Biochemist: A glutamine near the end of a helix stands out at this site, with several antibody residues gathered around it. It belongs to our target, an RNA polymerase sigma-70 region 4 domain-containing protein from Bacillaceae.

The target sequence: MYDKEAKIRRYSTRYHSLGTSLGVRRLLRDYHTLKERRYDGDYVACDVLTDLEMAISLACLTTRQRQTLALIYIKDLTQKTAAEQLGLRQDTISRHEKAAIQKVAAVYQYWTEIGEGY

The starting antibody Fv: VH: QVQLQQSGPRLVRPSQTLSLTCAISGDSITSPGPEWSWIRQSPSRGLEWLGRTYAGEGGTDDYAVSVKSRITVNPDTSRNQFTLQLNSVTPEDTALYYCARIHGDEKIEALFPQYWGQGTLVTVSS VL: QSALTQPASVSGSPGQSITISCTGTSSFNIGNFDISWYQQHPDKAPKVLLYENSKRASGVSSRFSGSKSGNTASLTISGLQAEDQADYHCSSVTFLGEEVFGGGTKLTVL

This is the structural model for those sequences.
């Protein structure tokens, strides 16, 4: 028998502190695993990904910040390869990644402050 | 000065593969930064981005969801060109096809096609 | 349906100012994304006018200006001239890198 509540408790434990850069980075590293579970009908993975996609949309990322997150976490490129593809220095990519993650975390922090369950 | 010269057939039968080539002069397809794209235009759908490629080592491609199952954009570094292959075409693929160079520069934080080819009108008809 | 909505046509007289709008949807809020604008004369490829909402591309007249407020971007052409008669397109890029275009606006100079 599928235990939805046990799975919800496990994801909640793993993805706590999303108002921090560390929490968001952890969630982004699991992106492909969560997509596979969503495709397989995992309700909690669907909810986690829906929230992540909304948080990214609301983060008001610059084009470079968006490109950087997508290349590193969706396309699985290293910072070096992402920098080469965009024609940027690697330290510029590192700054874009850090700023992008901080902006996404700020959305989760806002949701916590208004009682949206974070 | 960057120039993009297109070539390829102008008539393709339904179910066949549409193949177009874009030759680059004034720049190298392997230059870091710029990406290379295909965009088409029809009266019914206007401008429609199809996909882009980056030819550098370890690079990646992006394709429009609407054509992702049928499209490939291939760089040819030895000839300094890139190609579009669109499989299983239908009359709805009839359009004016452009290749383009997408801007890549530390000074500009925008993604836009800067240089365009001359355009190739492709008709898909039996 | 396009993710970006533009009026099909606008018109103006020489010397006037006109504005072309580009509006996102509830699922694609352009307030979160940069907008580019293109001019396209008949039988020619599009030419970029503005990028990053309001920055002019090299060689573009200061008569072209752009702004964005909420879910709407605007291209304004001041001192309208006959050669401004063309199609105008807005575009943006989604998070996953898909470029999207508005349906285009035909500007007629009367």
């Amino acid at each position: 028998m599928y235990d939805k509540e046990a799975k919800i408790r496990r994801y909640s434990t793993r993805y706590h502190s999303l108002g921090t850069s560390l929490g968001v980075r952890r969630l982004l590293r699991d992106y492909h695993t969560l997509k596979e579970r969503r495709y397989d009908g995992d309700y909690v993975a669907c909810d986690v990904l829906t929230d992540l996609e909304m948080a990214i949309s609301l983060a008001c990322l610059t084009t470079r910040q968006r490109q950087t997150l997508a290349l590193i976490y969706i396309k699985d490129l290293t910072q070096k390869t992402a920098a080469e593809q965009l024609g940027l220095r690697q330290d510029t990519i590192s700054r874009h990644e850090k700023a992008a993650i901080q902006k996404v975390a700020a959305v989760y922090q806002y949701w916590t402050e208004i009682g949206e369950g974070y | 000065q960057v120039q993009l010269q297109q070539s390829g057939p102008r008539l393709v039968r339904p179910s066949q593969t549409l193949s177009l080539t874009c030759a680059i002069s004034g720049d190298s397809i392997t230059s870091p930064g710029p990406e290379w794209s295909w965009i088409r235009q029809s009266p019914s759908r206007g401008l429609e981005w199809l996909g882009r490629t980056y030819a550098g080592e370890g690079g990646t491609d992006d394709y429009a969801v609407s054509v992702k199952s049928r499209i490939t954009v291939n760089p040819d570094t030895s000839r300094n060109q890139f190609t579009l292959q669109l499989n299983s075409v239908t009359p709805e693929d009839t359009a004016l096809y452009y290749c383009a160079r997408i801007h890549g520069d530390e000074k500009i934080e925008a993604l836009f096609p800067q240089y365009w080819g001359q355009g190739t009108l492709v008709t898909v008809s039996s | 349906q396009s993710a970006l909505t533009q009026p099909a046509s606008v018109s103006g007289s020489p010397g006037q100012s006109i504005t072309i709008s580009c509006t996102g949807t509830s699922s694609f809020n352009i307030g979160n994304f940069d907008i580019s604008w293109y001019q396209q004369h008949p039988d020619k490829a599009p030419k970029v006018l503005l990028y990053e909402n309001s920055k002019r591309a090299s060689g573009v007249s200061s008569r072209f200006s752009g702004s964005k407020s909420g879910n709407t971007a605007s291209l304004t052409i001041s001192g309208l001239q006959a050669e401004d008669q063309a199609d105008y397109h807005c575009s943006s890029v989604t998070f996953l890198g898909e470029e999207v275009f508005g349906g285009g606006t035909k500007l007629t100079v009367l």

Structural biologist: Every structure here is modelled, and every binding outcome is a prediction drawn from those models, not a measurement. Numbering runs sequentially along each chain, not by an antibody scheme.

Biochemist: The first step changes heavy Thr60 to Val in CDR-H2. The threonine rests against target Lys75, and its backbone hydrogen-bonds to target Gln85, that glutamine. Keep, cut, or indifferent?

Structural biologist: Cut; predicted binding worsens. Valine swaps a hydroxyl for a methyl, but the variant has no reliable pose to show why that hurts here.

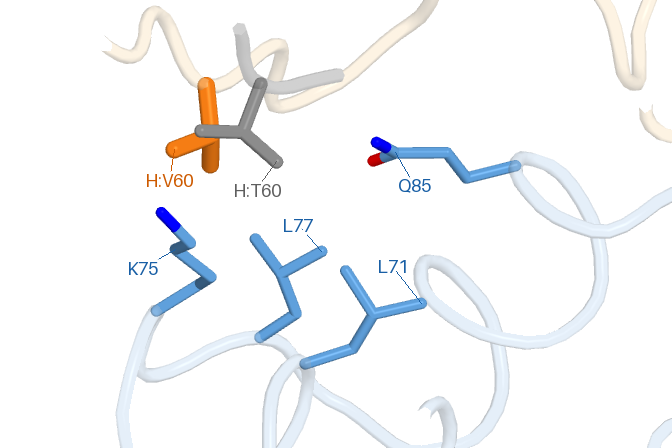
Heavy Thr60 to Val, with the old side chain gray, the new one orange, and target Leu71, Lys75, Leu77 and Gln85 blue. Throughout, dashed lines are the polar contacts of just the one model drawn; some don't hold up in repeat predictions, and the text doesn't count them.

Biochemist: Heavy Glu35, in CDR-H1, hydrogen-bonds to target Gln85. Would Glu35 to Trp outcompete the starting design?

Structural biologist: No, it is predicted to lose. A large aromatic ring replaces a carboxylate, and the modelled complex is too uncertain to explain the loss.

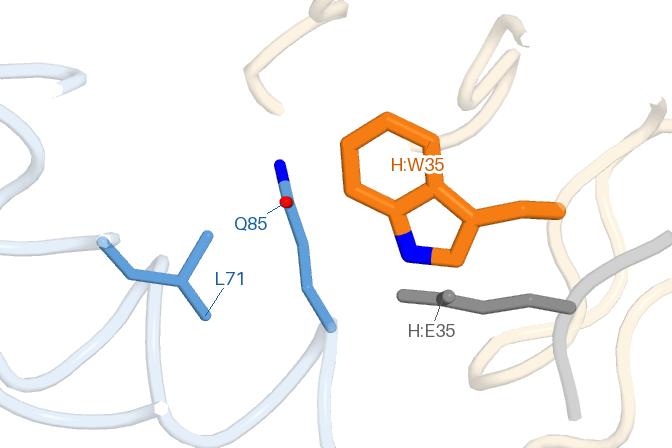
Heavy Glu35 to Trp, beside target Leu71 and Gln85.

Biochemist: Next come heavy Pro32 to Asn, Thr60 to Val and Gly104 to Thr together. Pro32 grazes target Glu84 and Gly87, Thr60 meets target Lys75 and Gln85, and Gly104, in CDR-H3, grazes target Arg64 and Leu86. Is this bad news?

Structural biologist: No, good news: predicted binding rises, making this the current lead. Heavy Asn32 stays peripheral, Val60 adds packing against target Leu77, and Thr104 hydrogen-bonds to the backbone of target Leu86. Threonine may help by offering a side chain where glycine has none, but contacts also shift elsewhere, and no single change can take the credit.

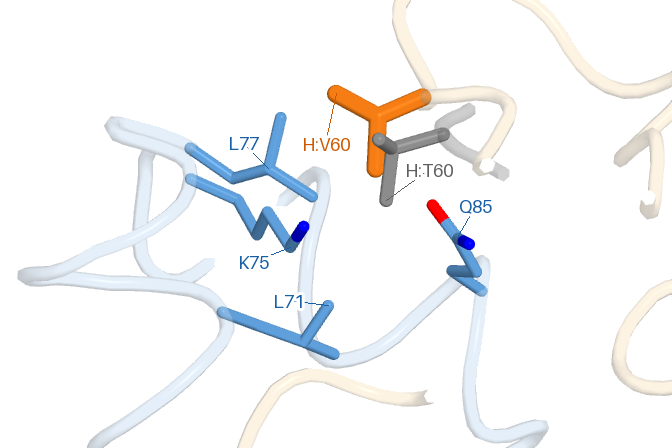
Heavy Thr60 to Val, among target Leu71, Lys75, Leu77 and Gln85.

Biochemist: On that lead, consider heavy Glu35 to Thr, Glu57 to Asn and Val60 to His. Glu35 leans on target Gln85, Glu57 skims target Thr81 and Glu84, and Val60 contacts target Lys75, Leu77 and Gln85. Should I prioritize this?

Structural biologist: No, deprioritize it; predicted binding falls sharply. No dependable pose emerges. Histidine might crowd the space valine occupies, though either other change could be responsible.

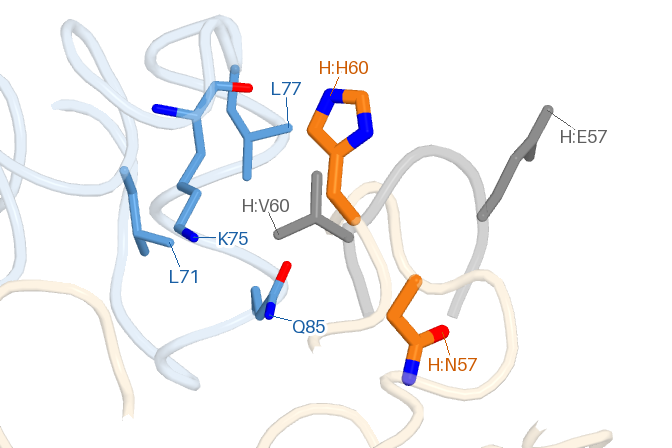
Heavy Val60 to His and Glu57 to Asn, laid onto the earlier pose near target Lys75, Leu77 and Gln85.

Biochemist: Give me a call on heavy Glu35 to Trp alone in the current lead, where the glutamate lies against target Gln85.

Structural biologist: Cut; predicted binding is far worse. Again the antibody cannot be placed reliably. As a lone change, tryptophan loses in both backgrounds.

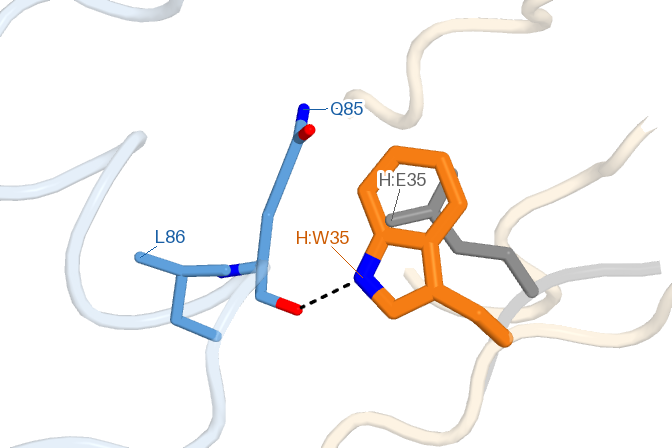
Heavy Glu35 to Trp, beside target Gln85 and Leu86.

Biochemist: Now take heavy Asp105 to Glu, Glu109 to Ser and Ala110 to His, plus light Asn32 to Trp. In CDR-H3, Asp105's backbone bonds to target Arg64, Glu109 contacts target Thr63, Arg64 and Gln67, and Ala110 brushes that Thr63. Light Asn32, in CDR-L1, hydrogen-bonds with target Ser57 and Arg66. Would this outcompete the lead?

Structural biologist: No, it is expected to lose badly. There is no trustworthy pose, so crowding by the two new rings is only a guess.

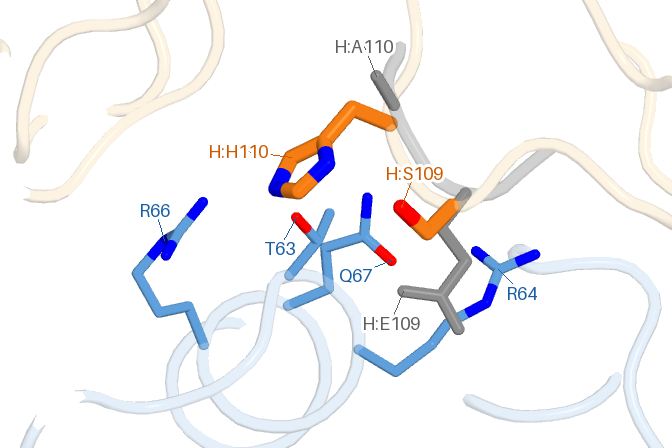
Heavy Glu109 to Ser and Ala110 to His, laid onto the earlier pose by target Thr63, Arg64, Arg66 and Gln67.

Biochemist: This step combines heavy Asn32 to Leu, Gly33 to Thr and Tyr54 to Asn with light Asn32 to Tyr. Heavy Asn32 grazes target Glu84 and Gly87. Heavy Gly33 and Tyr54 bond to that glutamate's backbone, and the tyrosine also lies against target Gln85. Light Asn32 links target Ser57 and Arg66. Bad news?

Structural biologist: Yes, predicted binding suffers greatly. The new contacts are uncertain. Losing the heavy tyrosine's ring could leave Gln85 less covered, but four changes share the blame.

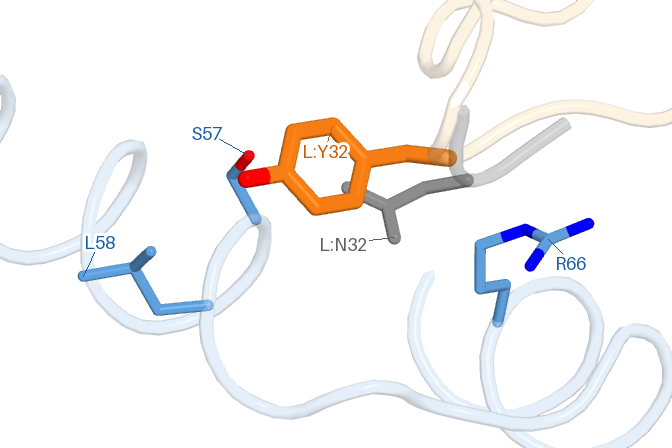
Light Asn32 to Tyr, laid onto the earlier pose near target Ser57, Leu58 and Arg66.

Biochemist: What about heavy Gly58 to Ser and Asp105 to Ser, with light Asn32 to Asp and Phe33 to His? Gly58 skims target Leu77 and Thr81, and Asp105 bonds to target Arg64. Both light residues engage target Arg66, with Asn32 also reaching target Ser57. Is it a priority?

Structural biologist: No; computed binding drops steeply, with no settled pose. Aspartate's side chain cannot donate a hydrogen bond to the Ser57 backbone, and histidine offers Arg66 a smaller ring. Either might contribute.

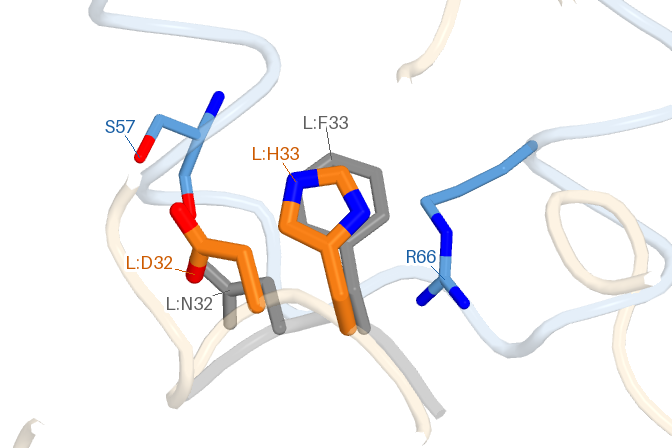
Light Asn32 to Asp and Phe33 to His, laid onto the earlier pose beside target Ser57 and Arg66.

Biochemist: Next is heavy Leu111 to Asp, with light Asn32 to Asp and Leu96 to Trp. Leu111 brushes target Gln67, and Asn32 has those same two bonds. Leu96, in CDR-L3, sits against target Ile74 while its backbone bonds to target Lys75. Keep, cut, or indifferent?

Structural biologist: Cut; predicted binding is much weaker. The pose is unresolved, though I suspect a cost from stripping water off two new carboxylates or accommodating the tryptophan.

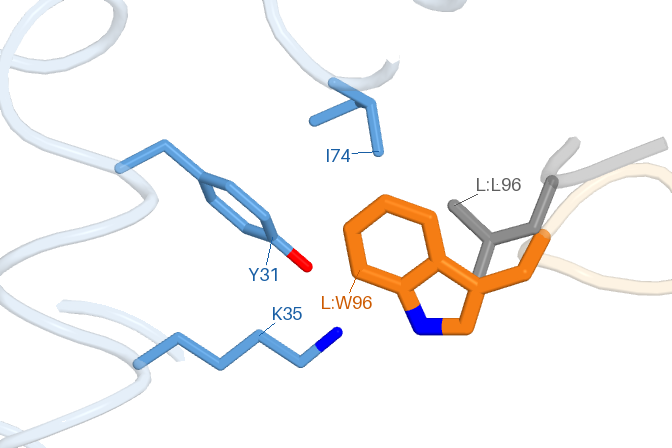
Light Leu96 to Trp, laid onto the earlier pose near target Tyr31, Lys35 and Ile74.

Biochemist: Heavy Val60 to Thr restores the starting residue. The valine touches target Lys75 and Leu77, with a backbone bond to target Gln85. Would the variant beat the current lead?

Structural biologist: No, it is predicted to lose by a wide margin, and its pose is unreliable. A hydroxyl may suit Leu77 poorly here. Yet threonine beats valine in the starting design, so the preference seems to depend on the surrounding residues.

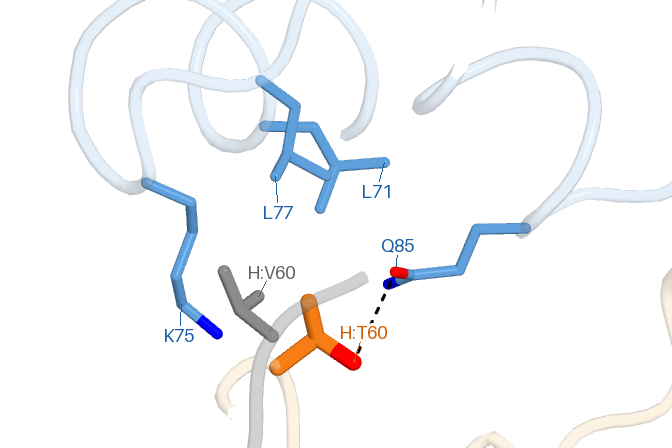
Heavy Val60 to Thr, among target Leu71, Lys75, Leu77 and Gln85.

Biochemist: Then come heavy Asn32 to Pro, Glu35 to Trp and Val60 to Thr, with light Phe33 to Tyr. Asn32 grazes target Glu84 and Gly87, Glu35 meets target Gln85, Val60 has the contacts just described, and Phe33 rests on target Arg66. Frankly, is that bad news?

Structural biologist: No, good news: predicted binding rises, and this becomes the current lead. Heavy Trp35 lies against Gln85 and bonds to its backbone, heavy Thr60 also bonds to Gln85, and heavy Pro32 stays marginal. Light Tyr33 keeps the Arg66 contact. Heavy Glu57 and Asp61 gain backbone bonds to target Gln85 and Lys75, respectively. Two of these changes lose badly alone, so perhaps proline shapes CDR-H1 to accommodate them, though nothing isolates that effect.

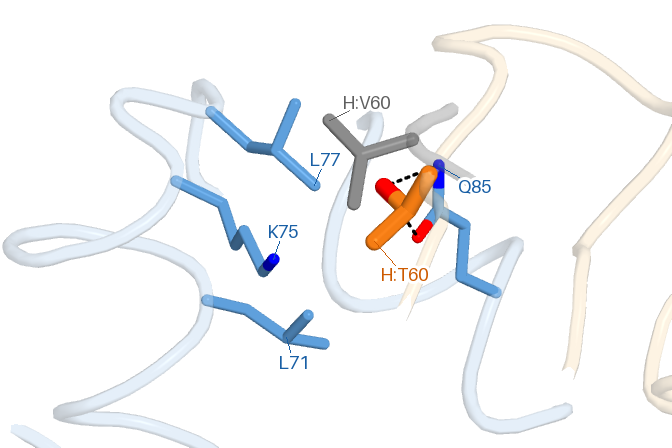
Heavy Val60 to Thr, shown with target Leu71, Lys75, Leu77 and Gln85.

Biochemist: Light Gly97, in CDR-L3, makes no lasting contact with the target. Should I prioritize Gly97 to Leu?

Structural biologist: Yes, prioritize it; predicted binding rises greatly, and it takes over as the current lead. Leucine settles against target Ala70 and Lys75, probably covering nonpolar surface that glycine leaves open. Lysine is charged at its tip, but its hydrocarbon stem suits such packing. Light Phe95 also regains Ala70, and light Asp34 forms a salt bridge with target Arg66, although heavy Thr60 loses its contacts.

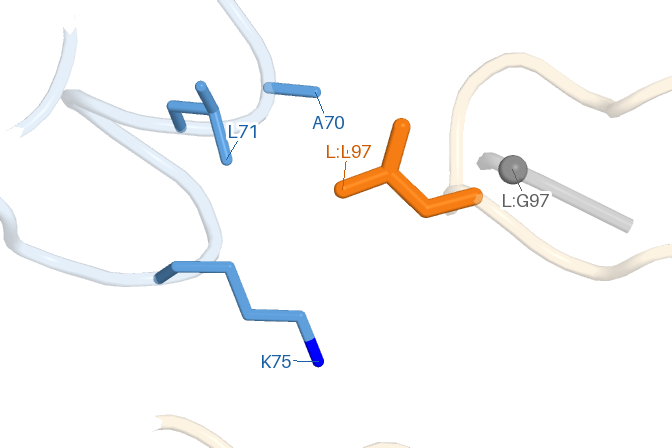
Light Gly97 to Leu, beside target Ala70, Leu71 and Lys75.

Biochemist: Light Tyr33 lies against target Arg66. What is your call on Tyr33 to Trp?

Structural biologist: Cut; modelled binding worsens. Tryptophan still rests on Arg66, so the contacts don't explain the loss.

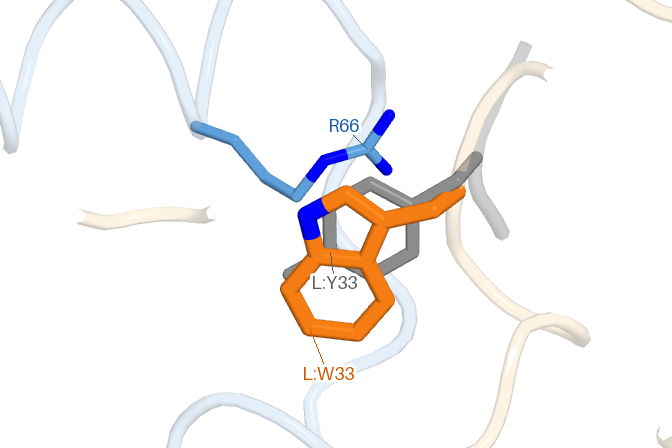
Light Tyr33 to Trp, beside target Arg66.

Biochemist: Consider heavy Asp105 to Glu and Ala110 to His, with light Leu97 to Glu. Asp105's backbone bonds to target Arg64, Ala110 skims target Thr63 and Gln67, and Leu97 covers target Ala70 and Lys75. Would that outcompete the lead?

Structural biologist: No, it is predicted to fall far behind, with no credible pose. Despite the nearby lysine, glutamate may be a poor substitute for nonpolar packing. Both heavy changes also appear in an earlier losing variant, however, so they remain suspects.

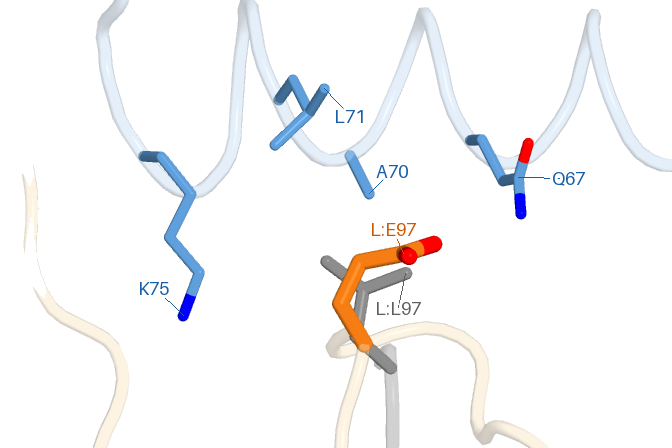
Light Leu97 to Glu, laid onto the earlier pose near target Gln67, Ala70, Leu71 and Lys75.

Biochemist: Now heavy Gly33 to Arg, Trp35 to Tyr, Thr104 to Asn and Leu111 to Phe. Gly33 grazes target Glu84 and Gln85, and Trp35 covers target Gln85 and Leu86. Thr104 touches that Leu86 and bonds to target Arg64, while Leu111 leans on target Gln67. Bad news?

Structural biologist: Yes, predicted binding suffers badly. Tyr35 bonds to Gln85, and Arg33 and Phe111 reach Leu86, but Arg33 brings positive charge close to target Arg64. Asn104 holds no stable contact, and heavy Asp105 and Glu109 lose their backbone bonds to Arg64. Disruption around that arginine is the likeliest cause.

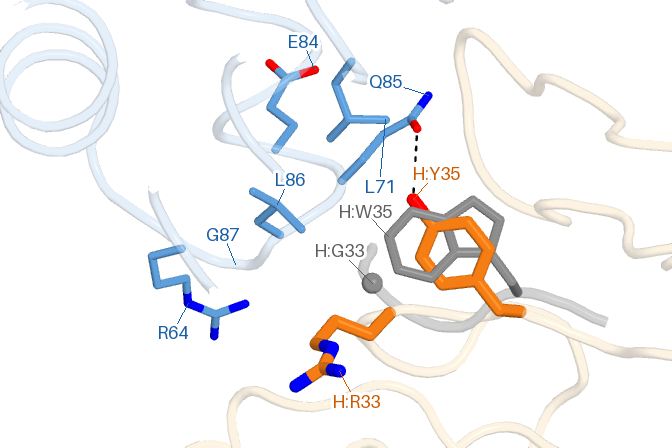
Heavy Trp35 to Tyr and Gly33 to Arg, near target Arg64, Glu84, Gln85 and Leu86.

Biochemist: Heavy Glu109 presses against target Arg64, and its backbone bonds to target Arg64 and Gln67. Should I prioritize Glu109 to Ser?

Structural biologist: No particular reason; predicted binding is about the same, so the lead stays. Serine keeps those contacts, probably because they depend mostly on the backbone. Elsewhere, heavy Gly33 gains a backbone bond to target Glu84, while light Asp34 loses its salt bridge.

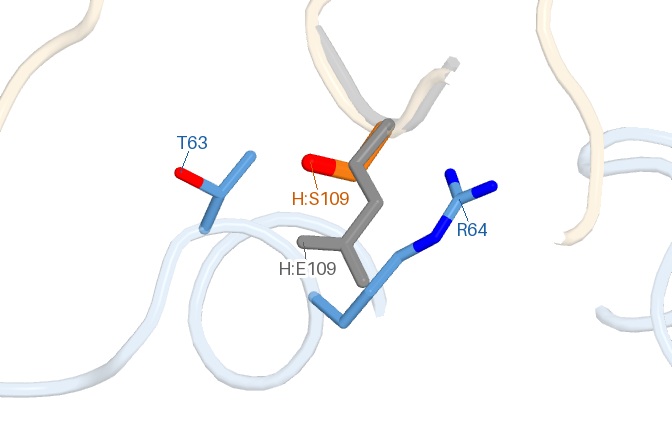
Heavy Glu109 to Ser, beside target Thr63 and Arg64.

Biochemist: Which design comes out best overall?

Structural biologist: The lead from the light Gly97 to Leu step, predicted to bind far better than the start. It carries heavy Glu35 to Trp and Gly104 to Thr, plus light Phe33 to Tyr and Gly97 to Leu.

Its sequence: VH: QVQLQQSGPRLVRPSQTLSLTCAISGDSITSPGPWWSWIRQSPSRGLEWLGRTYAGEGGTDDYAVSVKSRITVNPDTSRNQFTLQLNSVTPEDTALYYCARIHTDEKIEALFPQYWGQGTLVTVSS VL: QSALTQPASVSGSPGQSITISCTGTSSFNIGNYDISWYQQHPDKAPKVLLYENSKRASGVSSRFSGSKSGNTASLTISGLQAEDQADYHCSSVTFLLEEVFGGGTKLTVL

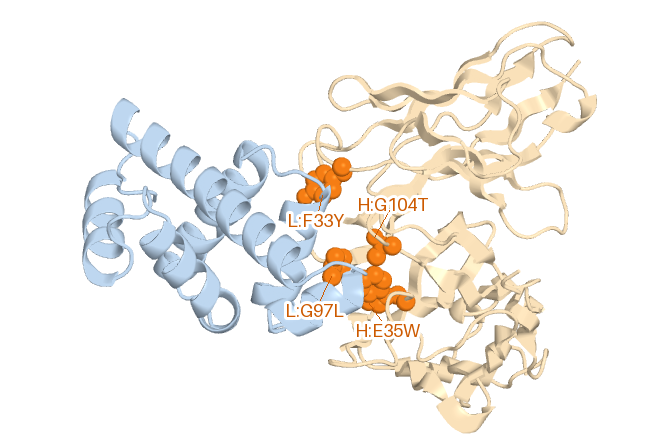
The whole final complex, target pale blue and binder pale orange, with side chains that differ from the start as orange spheres.

Biochemist: So what does this target want from a binder?

Structural biologist: The predictions favor a nonpolar CDR-L3, with light Phe95, Leu96 and Leu97 covering target Ile56, Leu69, Ala70, Ile74 and Lys75. Leucine at light 97 has the clearest individual support. Around target Arg66, they favor a single aromatic ring at light 33, an acid at light 34 and retaining light Asn32.

On the heavy side, they favor aromatic Trp35 and Tyr54 against target Gln85, acidic Asp62 by target Lys75, and a small polar Thr104 between target Arg64 and Leu86. The CDR-H3 backbone holds target Arg64 and Gln67, and heavy 109 accepts glutamate or serine.

They argue against tryptophan at light 33 and, more tentatively, against positive charge near target Arg64 or acids replacing the interface leucines. Heavy 32, 35 and 60 are best judged together, since Trp35 and Thr60 each lose alone in a background where they win as part of a combination.